Interviewer: An arginine stands out on a loop of our target, a Microbacteriaceae antitoxin-domain protein of the AbiEi family, from a type IV toxin-antitoxin system. The target's sequence is: MSTAEQRIRELGGIATTGELLALGYYPQHLLVLAEFGRIVRIRKGWYASTDVDEAVIQARRVGGVLACMSALAHHGWCEPEPSVLHVRVPRSASRLRSPQGPRTLADSAGSRRVVLHQSRHAPTGDRQAVSLGEAIAQAHSCTRGRDTL

The starting minibinder is: QEEYPEVFLDLPIDSVEEVDTWEEMQAVVDQMEEGELYKFRFSNGTIVYAFNDGDDDFTIFVQPP

Predicted complex (target, then binder):
Amino acid sequence: MSTAEQRIRELGGIATTGELLALGYYPQHLLVLAEFGRIVRIRKGWYASTDVDEAVIQARRVGGVLACMSALAHHGWCEPEPSVLHVRVPRSASRLRSPQGPRTLADSAGSRRVVLHQSRHAPTGDRQAVSLGEAIAQAHSCTRGRDTL
Amino acid sequence: QEEYPEVFLDLPIDSVEEVDTWEEMQAVVDQMEEGELYKFRFSNGTIVYAFNDGDDDFTIFVQPP
Repeated sequence: MSTAEQRIRELGGIATTGELLALGYYPQHLLVLAEFGRIVRIRKGWYASTDVDEAVIQARRVGGVLACMSALAHHGWCEPEPSVLHVRVPRSASRLRSPQGPRTLADSAGSRRVVLHQSRHAPTGDRQAVSLGEAIAQAHSCTRGRDTL
Repeated sequence: QEEYPEVFLDLPIDSVEEVDTWEEMQAVVDQMEEGELYKFRFSNGTIVYAFNDGDDDFTIFVQPP
């Protein structure tokens, strides 16, 4: 028997409400499952399986996927930096939110610091993070070639 | 409040802009030239640094108050 969490895990750990409705779930059913901790509600329209790291959840809450140093940490190439979150978003991204709350990104007092990597190119990688190669390239730009690994 | 010193210690700030909304900031960012670094002061105290990486890519540092 497949659970909603197993279905989300099969989609890569992150799923939209629309994808879950197509699998036979209802919006209220998803809200109840999230309320009881069976899945994670990231923001309106987005859910995660419970095995997904908090950094990934926060990146999706902002509006994208882990990038740069945060993606390197996700791939096991360095230690995560708890004070800063790097997120890849499209150049056209709108409705960007605070990583730790419902406020907008620009009005996120008390929230974790965010570095956005805006690009017009399609991201590489998966639903959780940019690929290792993309993360390395972003880290060079973000640190201007400093060795931080 | 702290700045983002490690990334920008050796770069001059090419402009300092006062903005009220993300949309106003983004409109200015869209006009930046490659290699420029702008500082944005939001009316609520949020500071944002935007860097044009080239090829229409940007790195944007959001520093909440």

How does it meet that arginine?

Designer: That is the target's R91, which forms salt bridges with the binder's D30 and D56. Nearby, the binder's fourth strand pairs with the target strand running from R113 to S119. All structures and binding outcomes here come from computer prediction, not measurement. Every change is in the binder, and residue numbers above 65 belong to the target.

Interviewer: Starting from that working design, what about L to Q at position 11, W to T at 22 and I to Y at 60?

Designer: The variant is predicted to bind far more weakly, with no reliable placement. Loop residue L11 only grazes the target, but W22, on the first helix, covers L96, L105 and L116, and I60 pairs with L116 from the fourth strand. Threonine probably leaves those leucines uncovered, though the changes aren't tested separately.

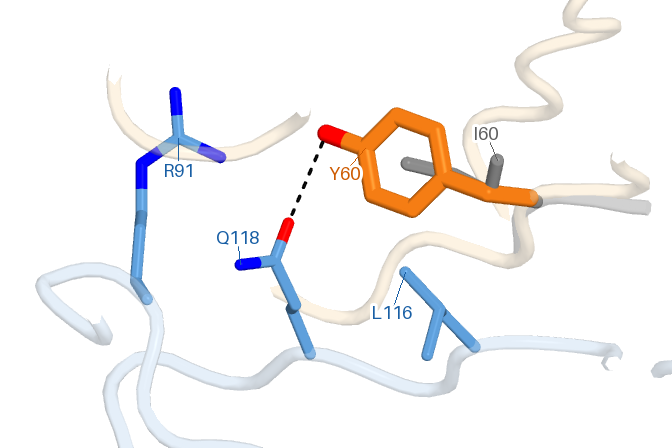
I to Y at position 60 near R91, L116 and Q118, with the old side chain gray, the new one orange and target residues blue. Only one of the repeated predictions is pictured each time, with dashes for its possible hydrogen bonds; the description keeps to bonds found in a majority of the models.

Interviewer: And E to K at position 2, D to E at 30 and D to I at 56?

Designer: A large predicted loss, with the pose uncertain. E2 has no lasting contact, but both salt-bridge partners of R91 change. Glutamate lengthens the helix's acid, and isoleucine removes the loop's charge, so either could disturb the pairing.

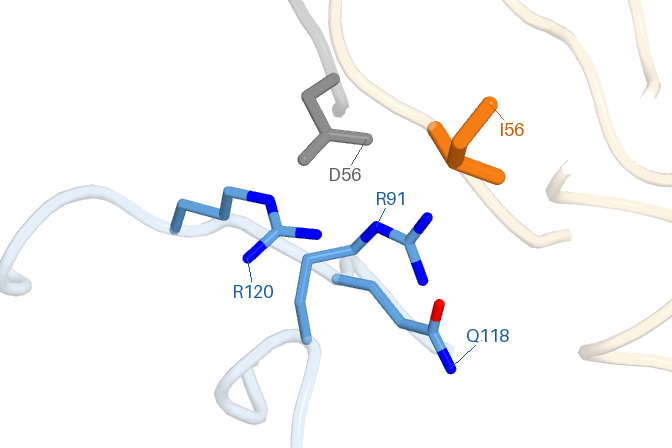
D to I at position 56 near R91, Q118 and R120, with the variant overlaid on the earlier pose.

Interviewer: How about F to E at position 8, I to F at 60 and F to E at 61?

Designer: Predicted binding is much weaker, and no trustworthy arrangement emerges. F8 lies in a loop without a regular partner, while I60 rests against Q118 and F61 against V115. A ring at 60 may crowd the paired strands, but I can't single it out.

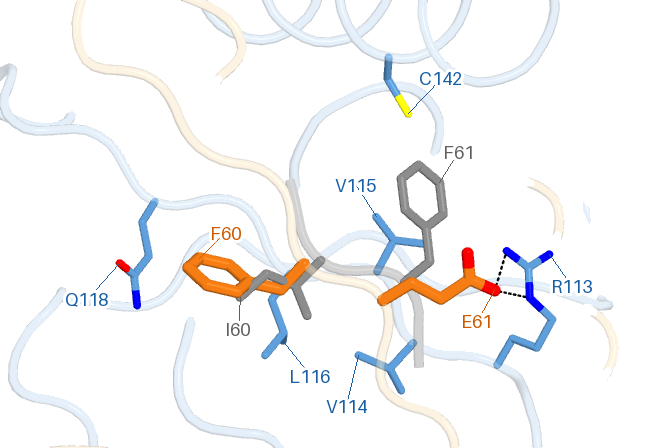
I to F at position 60 and F to E at 61, with the target's R113 to L116, Q118 and C142.

Interviewer: What do V to L at position 62 and P to N at 64 do?

Designer: They bring a steep predicted loss and no dependable pose. V62 pairs with V114 and touches L105, while P64 leans on R113. Leucine suits strands less than valine, and asparagine is floppier than proline, so this end may loosen.

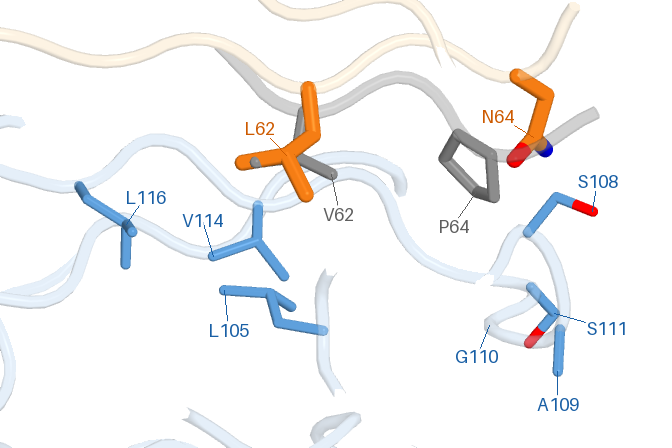
V to L at position 62 and P to N at 64, with the target's L105, S108 to S111, V114 and L116.

Interviewer: And D to N at position 56 with T to I at 59?

Designer: This variant is expected to bind far more weakly, its position unresolved. Asparagine keeps aspartate's shape but cannot form a salt bridge with R91. That suggests charge matters, although T59, which brushes the target from the fourth strand, also becomes greasier.

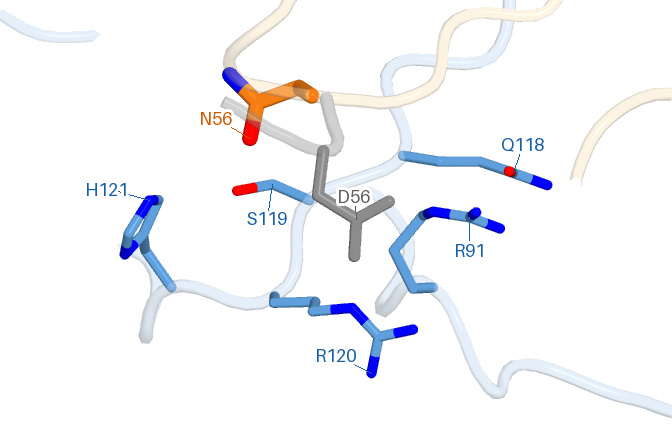
D to N at position 56 near R91 and Q118 to H121, with the variant overlaid on the earlier pose.

Interviewer: Suppose we take E to Y at position 6 and F to W at 58?

Designer: The predicted loss is large, with no convincing placement. Loop residue E6 has no steady partner. F58 lies against R91 and pairs its backbone with Q118, where tryptophan may be too bulky.

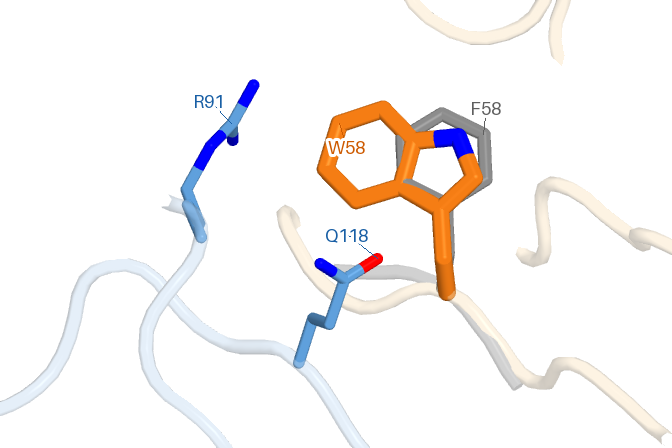
F to W at position 58 beside R91 and Q118.

Interviewer: What about Y to F at position 4, N to I at 44 and V to T at 62?

Designer: Much weaker binding is predicted, and the pose is doubtful. Y4, against R113, loses its hydroxyl. Isoleucine's side chain cannot replace the N44 loop's hydrogen bond to the A106 backbone, and threonine puts a polar group beside L105. Any of these could contribute.

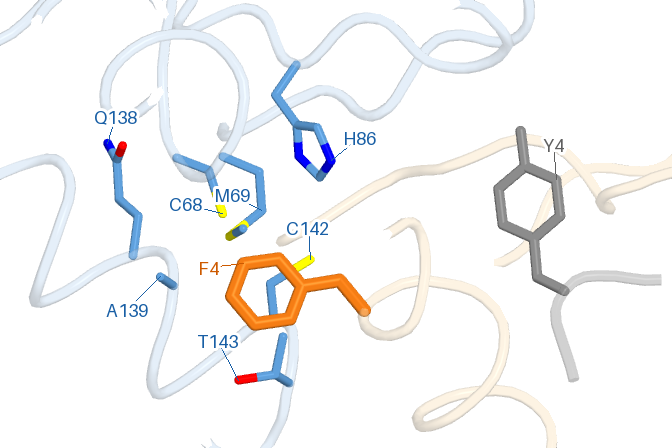
Y to F at position 4, overlaid on the earlier pose, near C68, M69, H86, Q138, A139, C142 and T143.

Interviewer: And Y to S at position 4, D to F at 10 and F to Y at 58?

Designer: Together they give a heavy predicted loss. S4 lets go of R113, and D56 loses its backbone hydrogen bond to R91. Yet Y58 keeps the old contacts, F10 reaches R146 and L149 from its loop, N44 bonds to D107 and F61 meets R113. The added contacts apparently don't compensate.

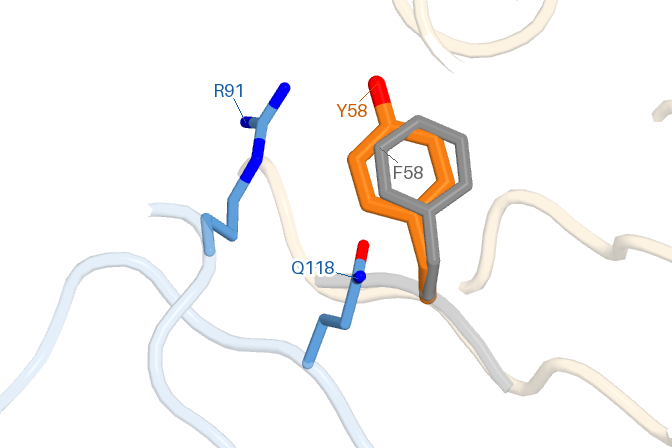
F to Y at position 58 beside R91 and Q118.

Interviewer: How do E to D at position 6, F to L at 42 and D to R at 56 fare?

Designer: They are predicted to bind far more weakly. R56 gives up the bonds to R91 and brings positive charge close to R120, which probably repels it. On the second strand, L42 hardly reaches A106, where phenylalanine sits snugly. P64 also leaves R113, while position 6 stays unengaged.

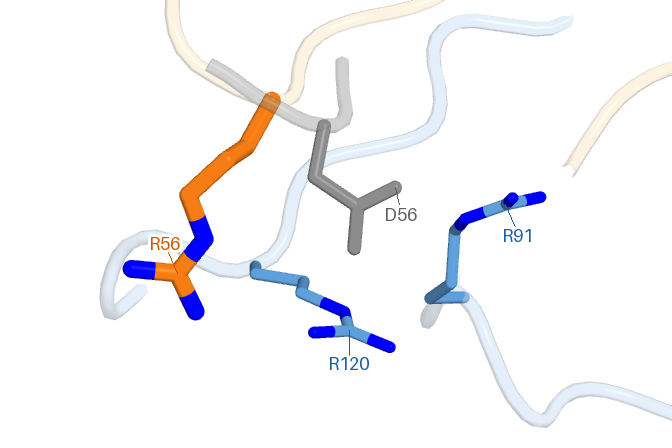
D to R at position 56 near R91 and R120.

Interviewer: And D to E at position 30 with D to N at 57?

Designer: A large predicted loss, without a credible pose. D30 pairs with R91, and D57 hydrogen-bonds to S119 from the fourth strand. Both changes look mild, so exact reach or charge may matter.

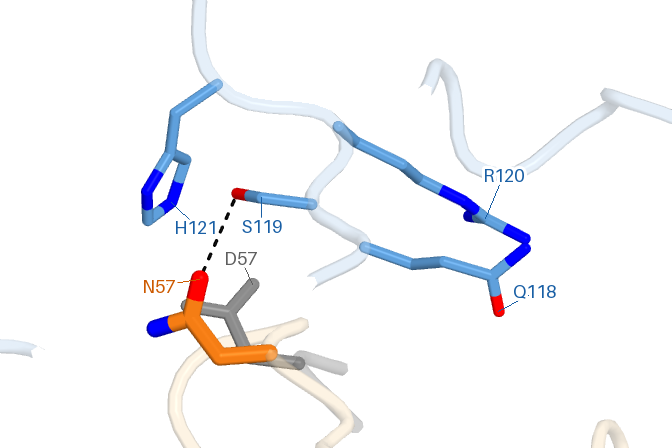
D to N at position 57 near the target's Q118 to H121.

Interviewer: What about F to Y at position 8 and F to D at 61?

Designer: This variant is predicted to bind more tightly and becomes the working design. D61 still touches V115 and adds a salt bridge with R113, while I60 now nestles against L116. Y8 makes no lasting contact, so the new charge pair is the likelier cause. The earlier glutamate at 61 came with different changes, which may have masked any benefit.

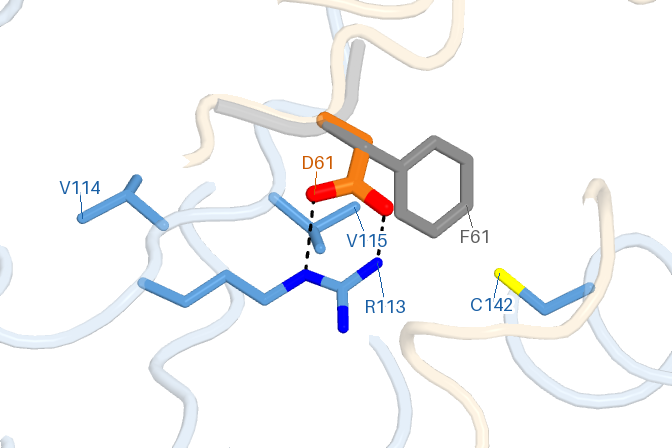
F to D at position 61 near R113, V114, V115 and C142.

Interviewer: From there, P to I at position 5 and D to L at 53?

Designer: Predicted binding becomes much weaker. In the working design, loop residue P5 touches R113 and bonds to it through the backbone, and I5 does neither. On the third strand, L53 still meets S141 but cannot make aspartate's hydrogen bond.

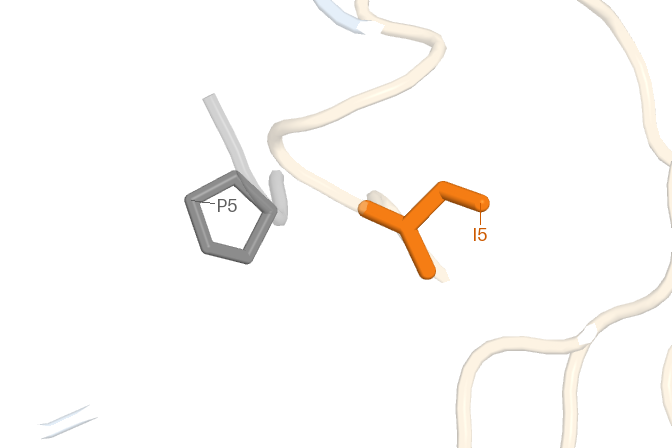
P to I at position 5, with the old binder overlaid on the new pose and no target residue near enough to draw.

Interviewer: And Q to F at position 1 with D to I at 55?

Designer: That is a major predicted loss. Position 1 stays free, but I55 drops the loop's salt bridge with R120 and hydrogen bond to H121. The D56 bridge to R91 goes too, and V7 leaves C142. This basic patch seems to favor an acidic loop.

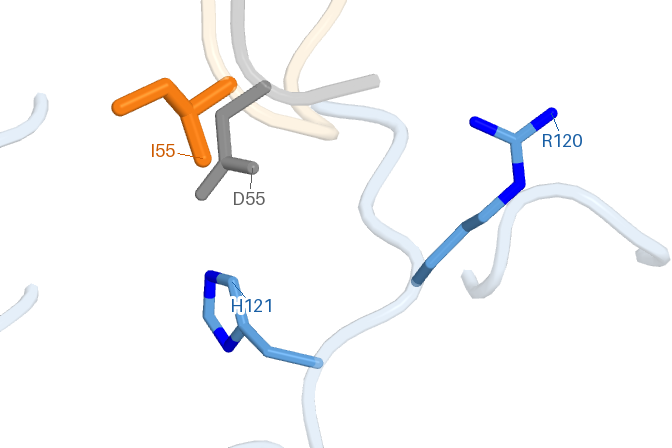
D to I at position 55 near R120 and H121.

Interviewer: What follows from Q to Y at position 26, D to G at 56 and D to E at 57?

Designer: Far weaker predicted binding. Y26 keeps the helix's hydrogen bond to Q118, but glycine has no side chain to bridge R91 and R120, and E57 touches S119 without bonding. V7 also leaves C142, and I60 leaves Q118. The missing salt bridges are my main suspects.

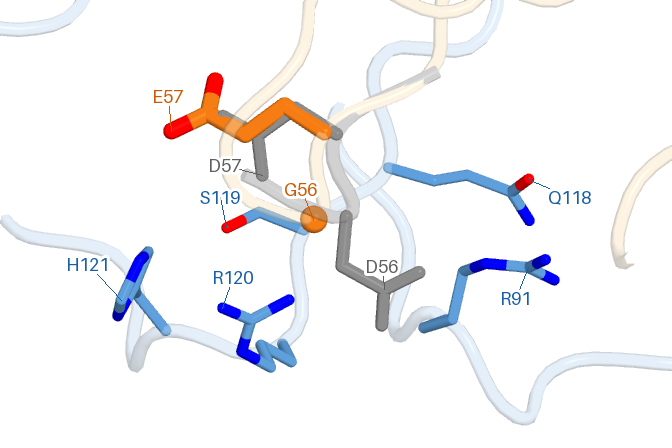
D to G at position 56 and D to E at 57, near R91 and Q118 to H121.

Interviewer: How about L to K at position 9, L to I at 11 and N to S at 44?

Designer: A predicted gain, so these changes join the working design. S44 keeps the hydrogen bond to the A106 backbone and also rests against D107. Elsewhere, D53 gains a salt bridge with R144, while D61 slips off V115. Serine may fit this loop better, but K9 and I11, with no steady target contact, could help indirectly.

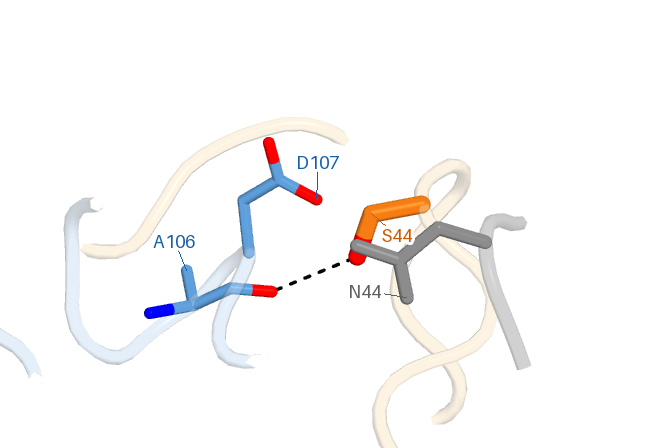
N to S at position 44 beside A106 and D107.

Interviewer: And D to E at position 61 with V to A at 62?

Designer: The pair is predicted to bind much more weakly. E61 keeps the R113 bridge and touches V115. A62 keeps its backbone pairing but no longer packs against L105 and V114, and D53 loses R144. New hydrogen bonds from T46 to D107 and D56 to R91 don't seem to offset that.

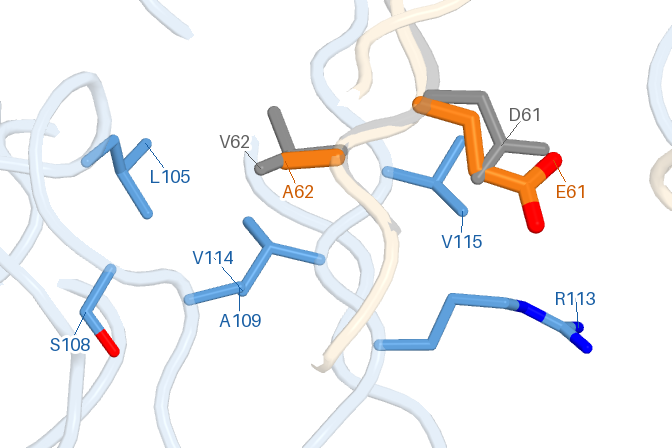
D to E at position 61 and V to A at 62, near L105, S108, A109 and R113 to V115.

Interviewer: Which design comes out best overall?

Designer: The one carrying Y8, K9, I11, S44 and D61. It is predicted to bind far more tightly than the start, with a confidently modelled interface. Its sequence is: QEEYPEVYKDIPIDSVEEVDTWEEMQAVVDQMEEGELYKFRFSSGTIVYAFNDGDDDFTIDVQPP

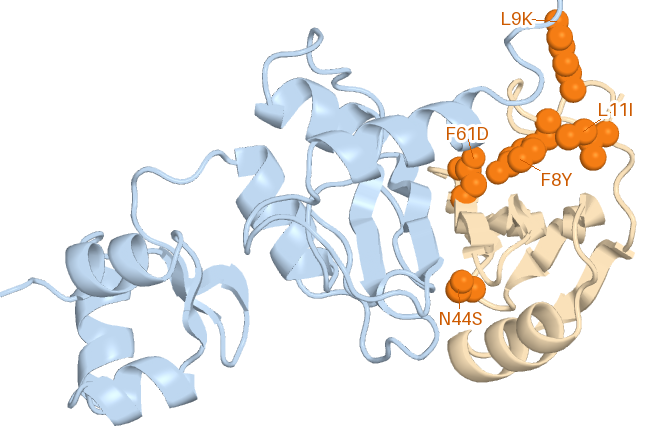
The final complex, with the target pale blue, the binder pale orange and side chains that differ from the start as orange spheres.

Interviewer: So what does this target want from a binder?

Designer: The predictions favor a paired strand flanked by acids and hydrophobic side chains. F58, I60 and V62 bond through their backbones to the target's Q118, L116 and V114. Aspartates answer its arginines: D30 and D56 at R91, D56 at R120, D61 at R113 and D53 at R144. W22 covers the leucine patch, F42 covers A106, and polar S44, T46, Q26 and D57 supply hydrogen bonds.

They disfavor stripping acids from positions 53 and 55 to 57, lengthening D30, shrinking W22, enlarging 58 or 60, and replacing V62. Every variant combines changes, so the role of each position remains an inference.